The target was an antioxidant protein of the AhpC/TSA family from the Bacteroidota/Chlorobiota group: MSPSDPKHPPTKGDTAPDFTLFSDEQQPWQLSEHRDRPVVLLFFPGAFTSVCTTELNSVNTDYDSFDGAHVAAISTDSPFVLSEFRSVHGFDFPLLSDHDAEVSALYGTKYAQDFTSMDLDRIAKRSAFVIDREGGIQYAEVLDNAGRQPDFEAVEETLTQLGM

The starting design was a minibinder of 92 residues: SELEALRRRAERDLVEMIDGLERMIYVEYLSPLGGVSEEFRAAFFRAMLLAGSLFGALPIGEEMTLEELRRMYDEARDAYLEARAIFEARHR

Structure prediction before any mutation:
Amino acid sequence: MSPSDPKHPPTKGDTAPDFTLFSDEQQPWQLSEHRDRPVVLLFFPGAFTSVCTTELNSVNTDYDSFDGAHVAAISTDSPFVLSEFRSVHGFDFPLLSDHDAEVSALYGTKYAQDFTSMDLDRIAKRSAFVIDREGGIQYAEVLDNAGRQPDFEAVEETLTQLGM
Amino acid sequence: SELEALRRRAERDLVEMIDGLERMIYVEYLSPLGGVSEEFRAAFFRAMLLAGSLFGALPIGEEMTLEELRRMYDEARDAYLEARAIFEARHR
Repeated sequence: MSPSDPKHPPTKGDTAPDFTLFSDEQQPWQLSEHRDRPVVLLFFPGAFTSVCTTELNSVNTDYDSFDGAHVAAISTDSPFVLSEFRSVHGFDFPLLSDHDAEVSALYGTKYAQDFTSMDLDRIAKRSAFVIDREGGIQYAEVLDNAGRQPDFEAVEETLTQLGM
Repeated sequence: SELEALRRRAERDLVEMIDGLERMIYVEYLSPLGGVSEEFRAAFFRAMLLAGSLFGALPIGEEMTLEELRRMYDEARDAYLEARAIFEARHR
């Protein structure tokens, strides 16, 4: 794993980089404090987009296996925008503010200069990671196309294999 | 091309609209006079929804028609300006 290699995210078998971000409730959330269950990290480009809304609603309602994991969704929106987004949709999991895009860069999910012609540099690619109780990555999917969603059946299958 | 020019304008203006909405909700949220007003919240949600739809469409926009992009841009801009007007009337 390396911040200088944003096109090659940490992959299955790697140790998930630790981090702390502030949530939509303006509380710190640290990955390494959530080892009592598997963790599902969902990076997404931005709150209030139709694809992001559909994705996060689906996670909230359509996949029972996720109830046994710590789910956290990450974008570069501020905690205040994320608070309104979570409130409107009733998501049962925290939304984490990676406002500086440092965690997105760490996980290889940050768009560099290739999202728009204006070099927008604080946008997370839609991604899904499953991290086991030992901090190891067991599933990693990073999508360059913002209109696609992760393969949540594959995520669910990974959680099942981890004893969910 | 005319489509390319509109895409560049939409991208630039979208950044400014989202940044503006972020600042306005921040001011509303932390206001000592009672937080986010109901009127502003409704306008904010609509503006964010339309800006978010435009934002999600731009990476795929090579398949978007000029007419479709113009409609999405105009709707996002108009909703943003309405939210801003409500905000400014409350906080002048």

The site combined a target helix, bearing Phe80, Val81, Glu84 and Val88, with several loops. These offered hydrophobic side chains such as Phe48, Met118 and Leu120, and polar ones such as Asp77, Ser78 and Ser117. The binder met this surface with its first two helices.

All structures and outcomes here were computed, and none was tested by experiment. Each trial made one mutation in the reference, meaning the best design so far.

The first trial, Y29L, was a predicted regression from the starting reference. In the binder's first helix, Tyr29 had rested against the target's Phe80. The leucine variant could not be placed with confidence, so its contacts offered no explanation.

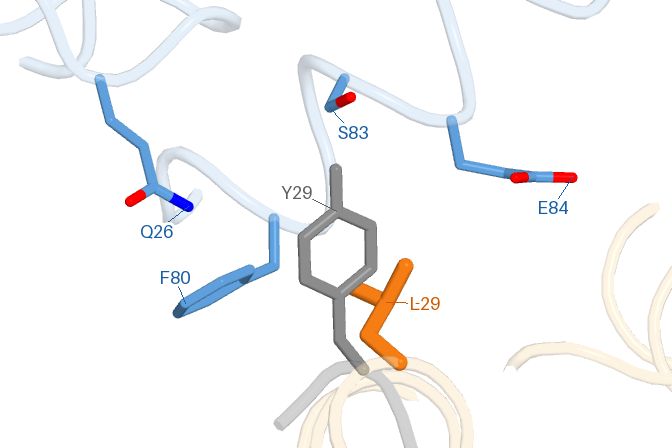
Y29L near the target's Phe80, Ser83 and Glu84, with the old side chain in gray, the new one in orange and target residues in blue. Each close-up shows one of several predicted models, with close polar atoms joined by dashes; some don't hold up in repeat predictions, and the text doesn't count them.

Modelling indicated that M48I weakened the interface. Met48, in the binder's second helix, had lain against the target's Phe48. A flexible methionine may fit that ring better than a branched isoleucine, but the variant's geometry was too uncertain to tell.

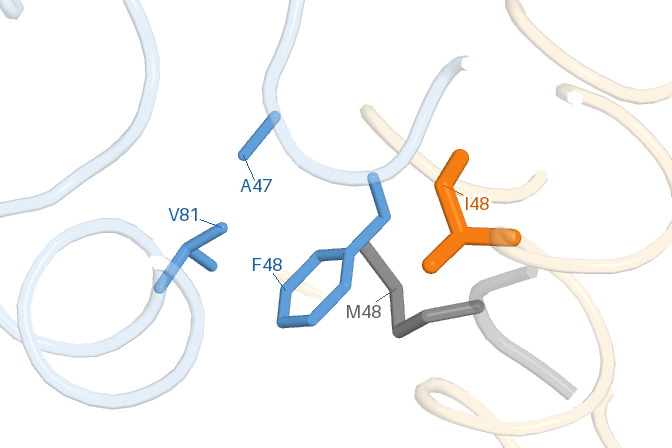
M48I beside the target's Ala47, Phe48 and Val81.

Y26G was predicted to give stronger binding, and the variant became the reference. Tyr26, in the binder's first helix, had pressed on the target's Phe80, which glycine only grazed. Elsewhere, the binder's Glu22 gained a hydrogen bond to the target's His99 and eased away from the like charge of Asp77. The binder's Tyr29 reached the target's Glu84, while its Phe55 exchanged target Pro45 for Leu120. Removing the ring may have let the helix settle more comfortably.

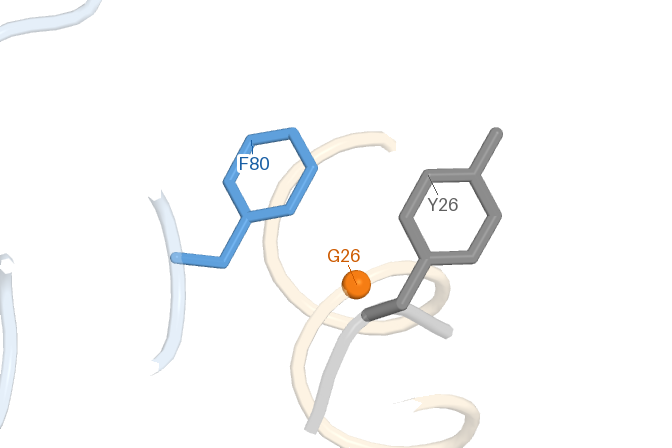
Y26G beside the target's Phe80.

P59L was a predicted improvement on the reference and was carried forward. In the binder's second helix, proline had touched the target's Phe115 and Thr116. Leucine kept the former and reached Pro45 and Ala146 on the target, and the binder's Ile60 also met Ala146. The longer nonpolar side chain probably filled the space between these loops better.

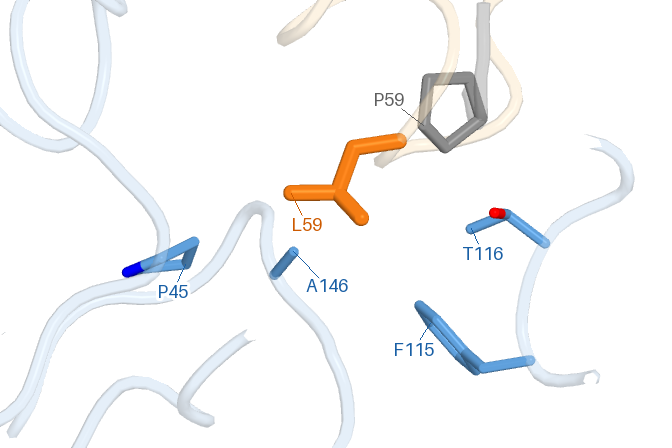
P59L among the target's Pro45, Phe115, Thr116 and Ala146.

In the model, Y29N weakened the interface. The binder's Tyr29 now lay against the target's Phe80, Ser83 and Glu84, forming hydrogen bonds with the last two. Asparagine retained only the Phe80 contact. Although polar, it was presumably too short to reach the same partners.

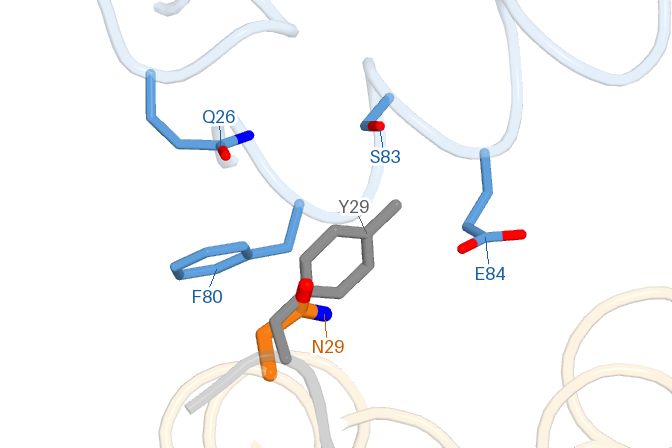
Y29N with the target's Phe80, Ser83 and Glu84.

L59Y was expected to make binding weaker. Tyrosine touched the target's Thr116 but gave up leucine's contacts with Pro45, Phe115 and Ala146, and the binder's Phe55 parted from the target's Thr49. A broad, rigid ring apparently could not sit where leucine had.

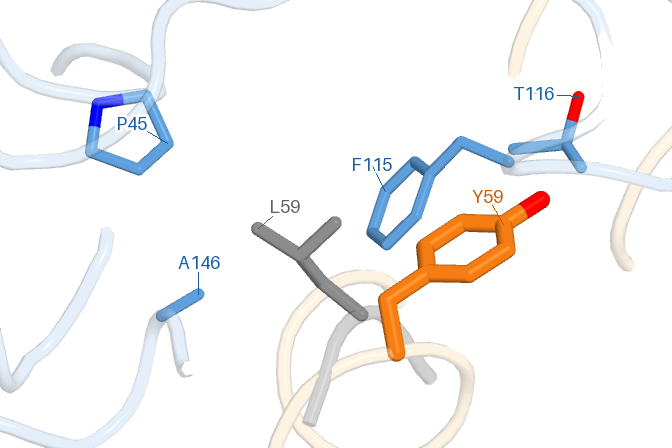
L59Y among the target's Pro45, Phe115, Thr116 and Ala146.

I60S was computed to be a step back from the reference. Ile60, in the binder's second helix, had covered the target's Ala146 and Gly147, whereas serine merely brushed Asn145 and Gly147. A small polar group probably offered this loop too little surface to pack against.

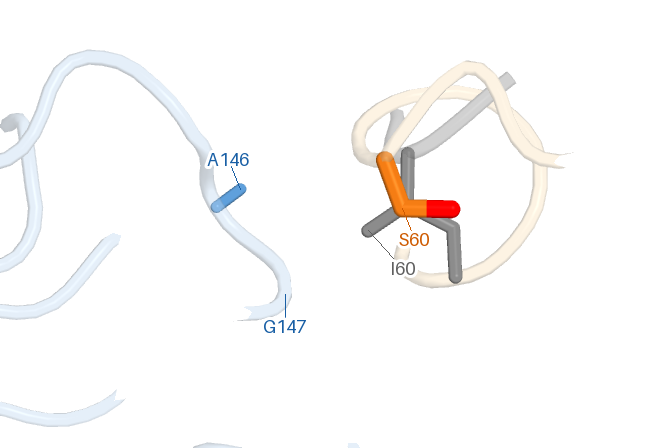
I60S beside the target's Ala146 and Gly147.

The model suggested that L14V left the interface about as strong as before, so the reference stayed. Neither residue at this first-helix position made lasting contact with the target. The binder's Leu59 gained target Met118, while its Leu49 and Phe55 lost target Phe48 and Thr49, respectively, with no evident net effect.

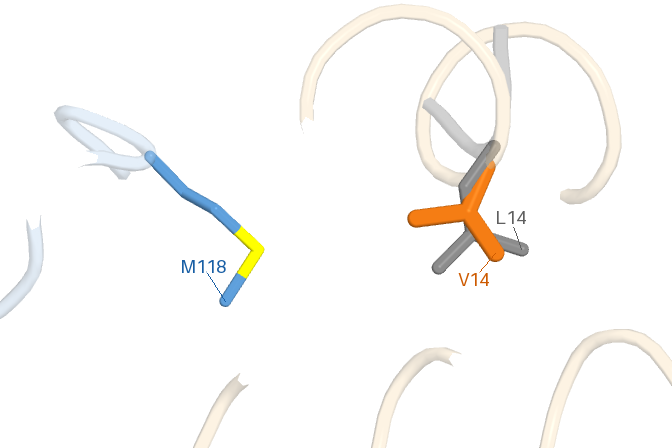
L14V with the target's Met118.

The predicted effect of Y29R was weaker binding. Arginine kept contact with the target's Phe80, hydrogen-bonded to Ser83 and formed a salt bridge with Glu84, but no longer packed against those last two. The binder's Phe55 also lost target Thr49. Together with leucine and asparagine, this suggested that the position favored tyrosine's pairing of a flat ring with a polar tip.

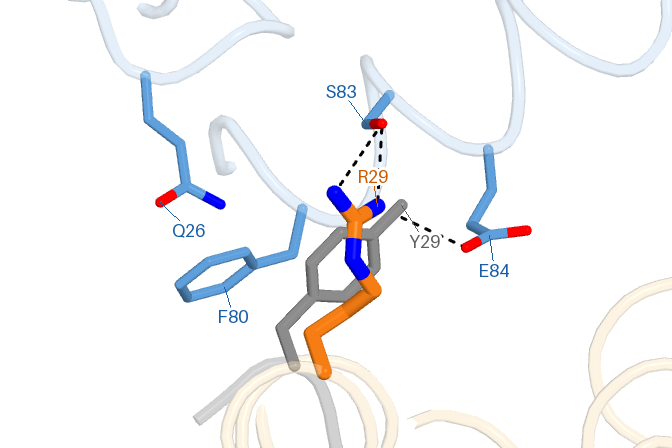
Y29R with the target's Phe80, Ser83 and Glu84.

L30A brought essentially no predicted change from the reference and was not kept. Leu30, in the binder's first helix, had touched the target's Phe80, while alanine had no consistent partner. That contact seemed dispensable, perhaps because the binder's Ile25 and Tyr29 also met the ring.

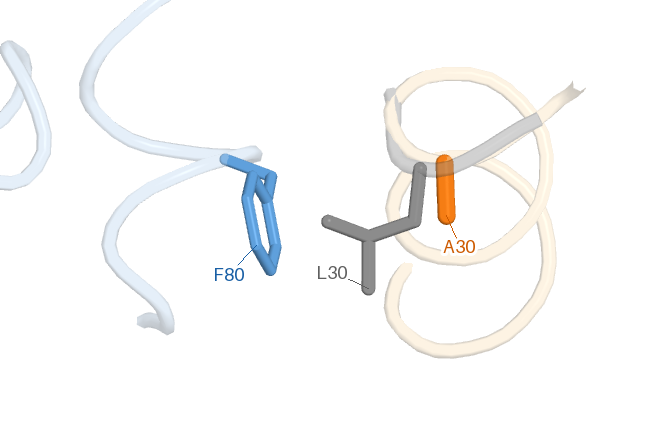
L30A beside the target's Phe80.

Modelling indicated that R41S greatly weakened the interface. Arg41, in the binder's second helix, had formed a salt bridge with the target's Glu84, and serine replaced it with a hydrogen bond. The binder's Glu22, Leu49 and Phe55 also lost their packing against target His99, Phe48 and Thr49, respectively. A short, neutral side chain was apparently a poor substitute for arginine's reach and charge.

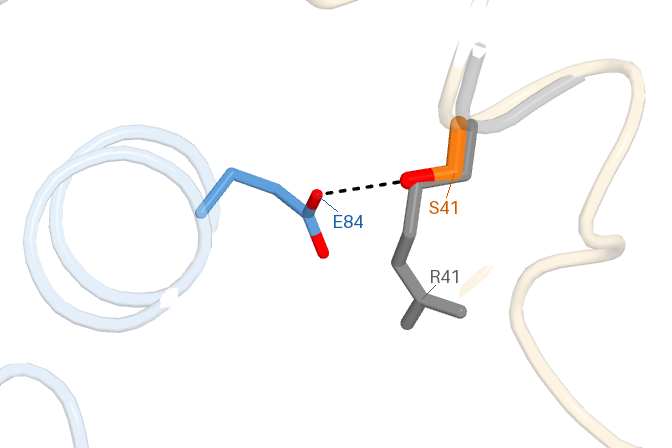
R41S beside the target's Glu84.

E22F was expected to give much weaker binding. From the binder's first helix, Glu22 had hydrogen-bonded to the target's His99 and to the backbone of Ser78. Phenylalanine lay against target Asp77, Val81 and His99 but could make neither bond, and probably covered polar groups without satisfying them. The binder's Tyr29 also lost its packing against target Ser83, as did its Phe45 against target Phe48.

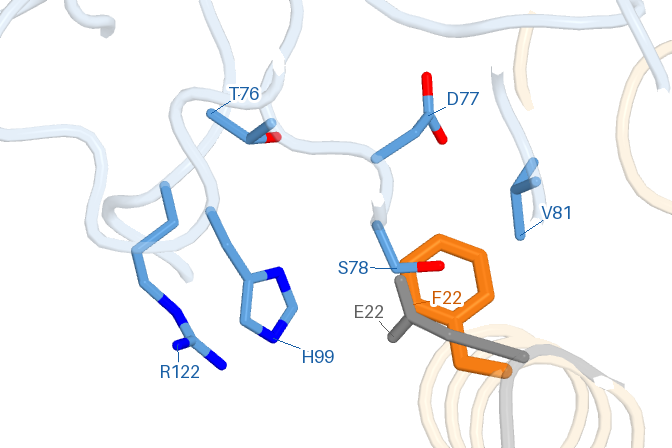
E22F among the target's Asp77, Ser78, Val81 and His99.

I60V was predicted to be about level with the reference, which was retained. Valine still met the target's Ala146, though not Gly147. Set beside the serine result, this suggested that nonpolar character mattered more here than length. The binder's Phe55 again lost target Thr49, a loss that had accompanied both neutral and unfavorable mutations and so explained little alone.

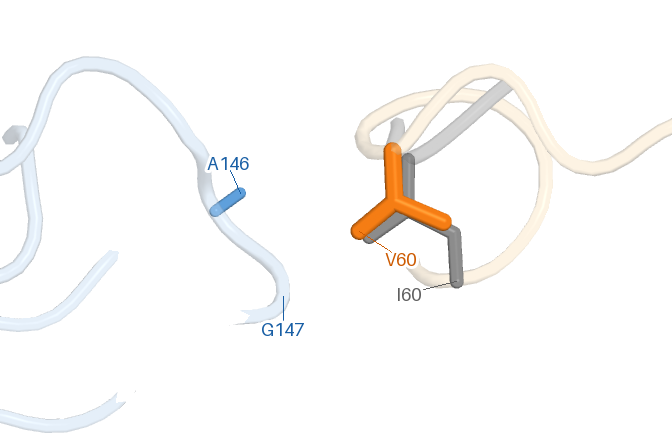
I60V beside the target's Ala146 and Gly147.

In the model, I25Y weakened the interface severely. Like isoleucine at this first-helix position, tyrosine contacted the target's Phe80 and Glu84, and it added a hydrogen bond to the latter. However, the binder's Glu22 lost its hold on target His99, and its Tyr29 lost the hydrogen bond to target Ser83. The larger ring may have gained its own bond by displacing its neighbors.

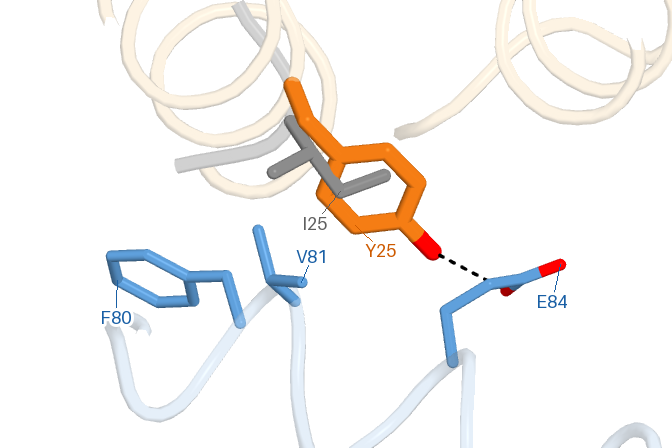
I25Y with the target's Phe80, Val81 and Glu84.

G26I was expected to make binding far weaker. Isoleucine restored packing against the target's Phe80, but the binder's Glu22 separated from target His99, and its Tyr29 stopped packing against target Ser83. The His99 hydrogen bond had been absent with tyrosine at binder position 26 too, suggesting that bulk here held the helix out of its preferred position.

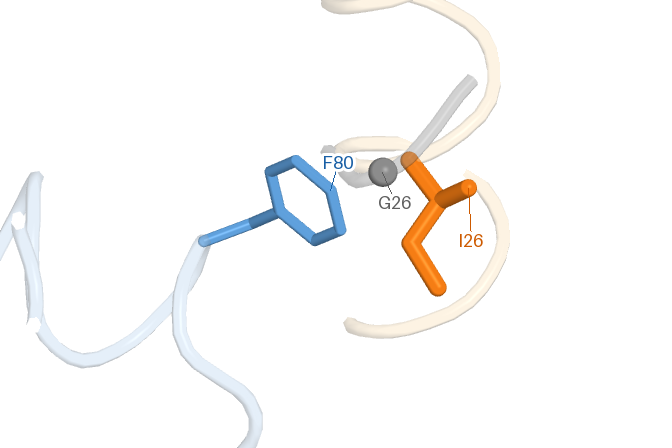
G26I beside the target's Phe80.

L14Y was a predicted regression from the reference. Like leucine and valine, tyrosine found no stable partner on the target. The binder's Phe55 lost target Thr49, but it had also done so with the tolerated valine, so the contacts left this result unexplained.

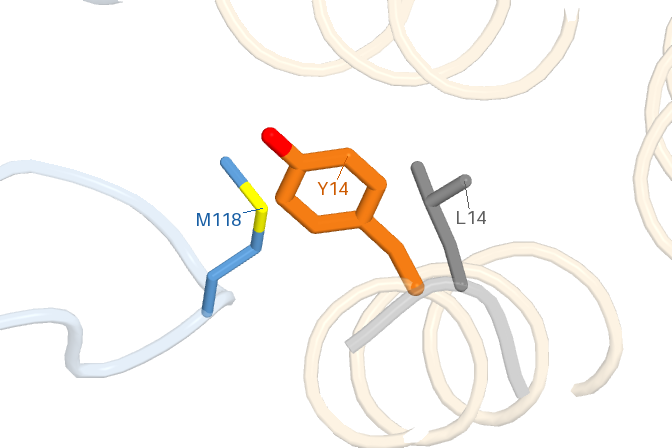
L14Y with the target's Met118.

Modelling indicated that I18R strengthened the interface, and the variant became the reference. Ile18, in the binder's first helix, had made no sustained contact, whereas arginine formed a salt bridge with the target's Asp77. Its positive charge may also have offset the repulsion between that aspartate and the binder's nearby Glu22.

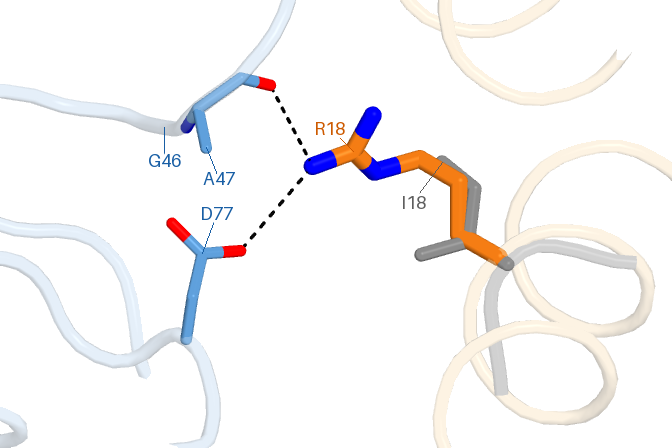
I18R with the target's Gly46, Ala47 and Asp77.

The predicted effect of F45L was stronger binding, and the mutation was kept. Phe45, in the binder's second helix, had contacted the target's Phe48, Glu84 and Val88. Leucine retained only the two hydrophobic partners, and the binder's Phe44 lost its contact with target Phe48. A smaller side chain may have relieved crowding near the target's Glu84, though the contacts alone did not establish why it helped.

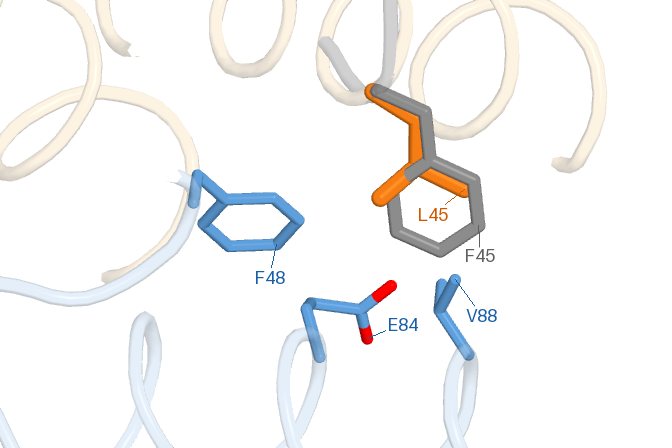
F45L among the target's Phe48, Glu84 and Val88.

The best design overall combined I18R, Y26G, F45L and P59L, and was predicted to be far better than the start: SELEALRRRAERDLVEMRDGLERMIGVEYLSPLGGVSEEFRAAFLRAMLLAGSLFGALLIGEEMTLEELRRMYDEARDAYLEARAIFEARHR

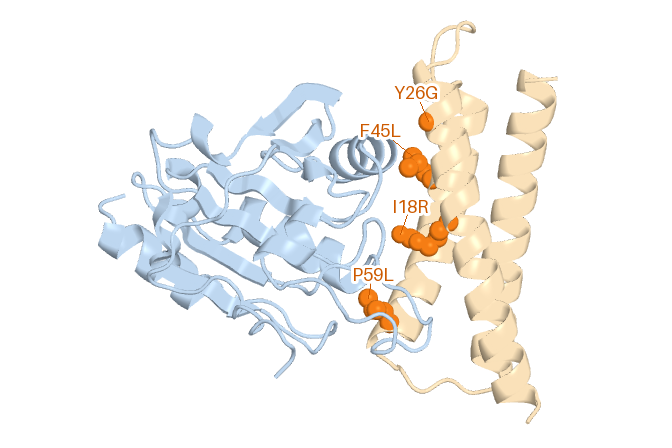
The final complex, with the target in pale blue, the binder in pale orange and side chains that differ from the start as orange spheres.

Against this target, the predictions favored a binder that answered the acidic residues with arginines, placing Arg18 at the target's Asp77 and Arg41 at its Glu84. They also favored glutamate at binder position 22, bonding to the target's Ser78 backbone and His99, and tyrosine at position 29, spanning target Phe80, Ser83 and Glu84. Nonpolar side chains of moderate size suited the other key binder positions: Ile25 at target Phe80, Leu45 and Met48 at target Phe48, Leu59 between target Pro45 and Ala146, and isoleucine or valine at position 60.

The predictions preferred glycine to a bulky residue at binder position 26. They disfavored tyrosine at positions 14, 25 and 59, phenylalanine at 22, and short polar replacements at 29, 41 and 60. Near the target's Phe80 in particular, they favored preserving the surrounding hydrogen bonds over adding a local contact.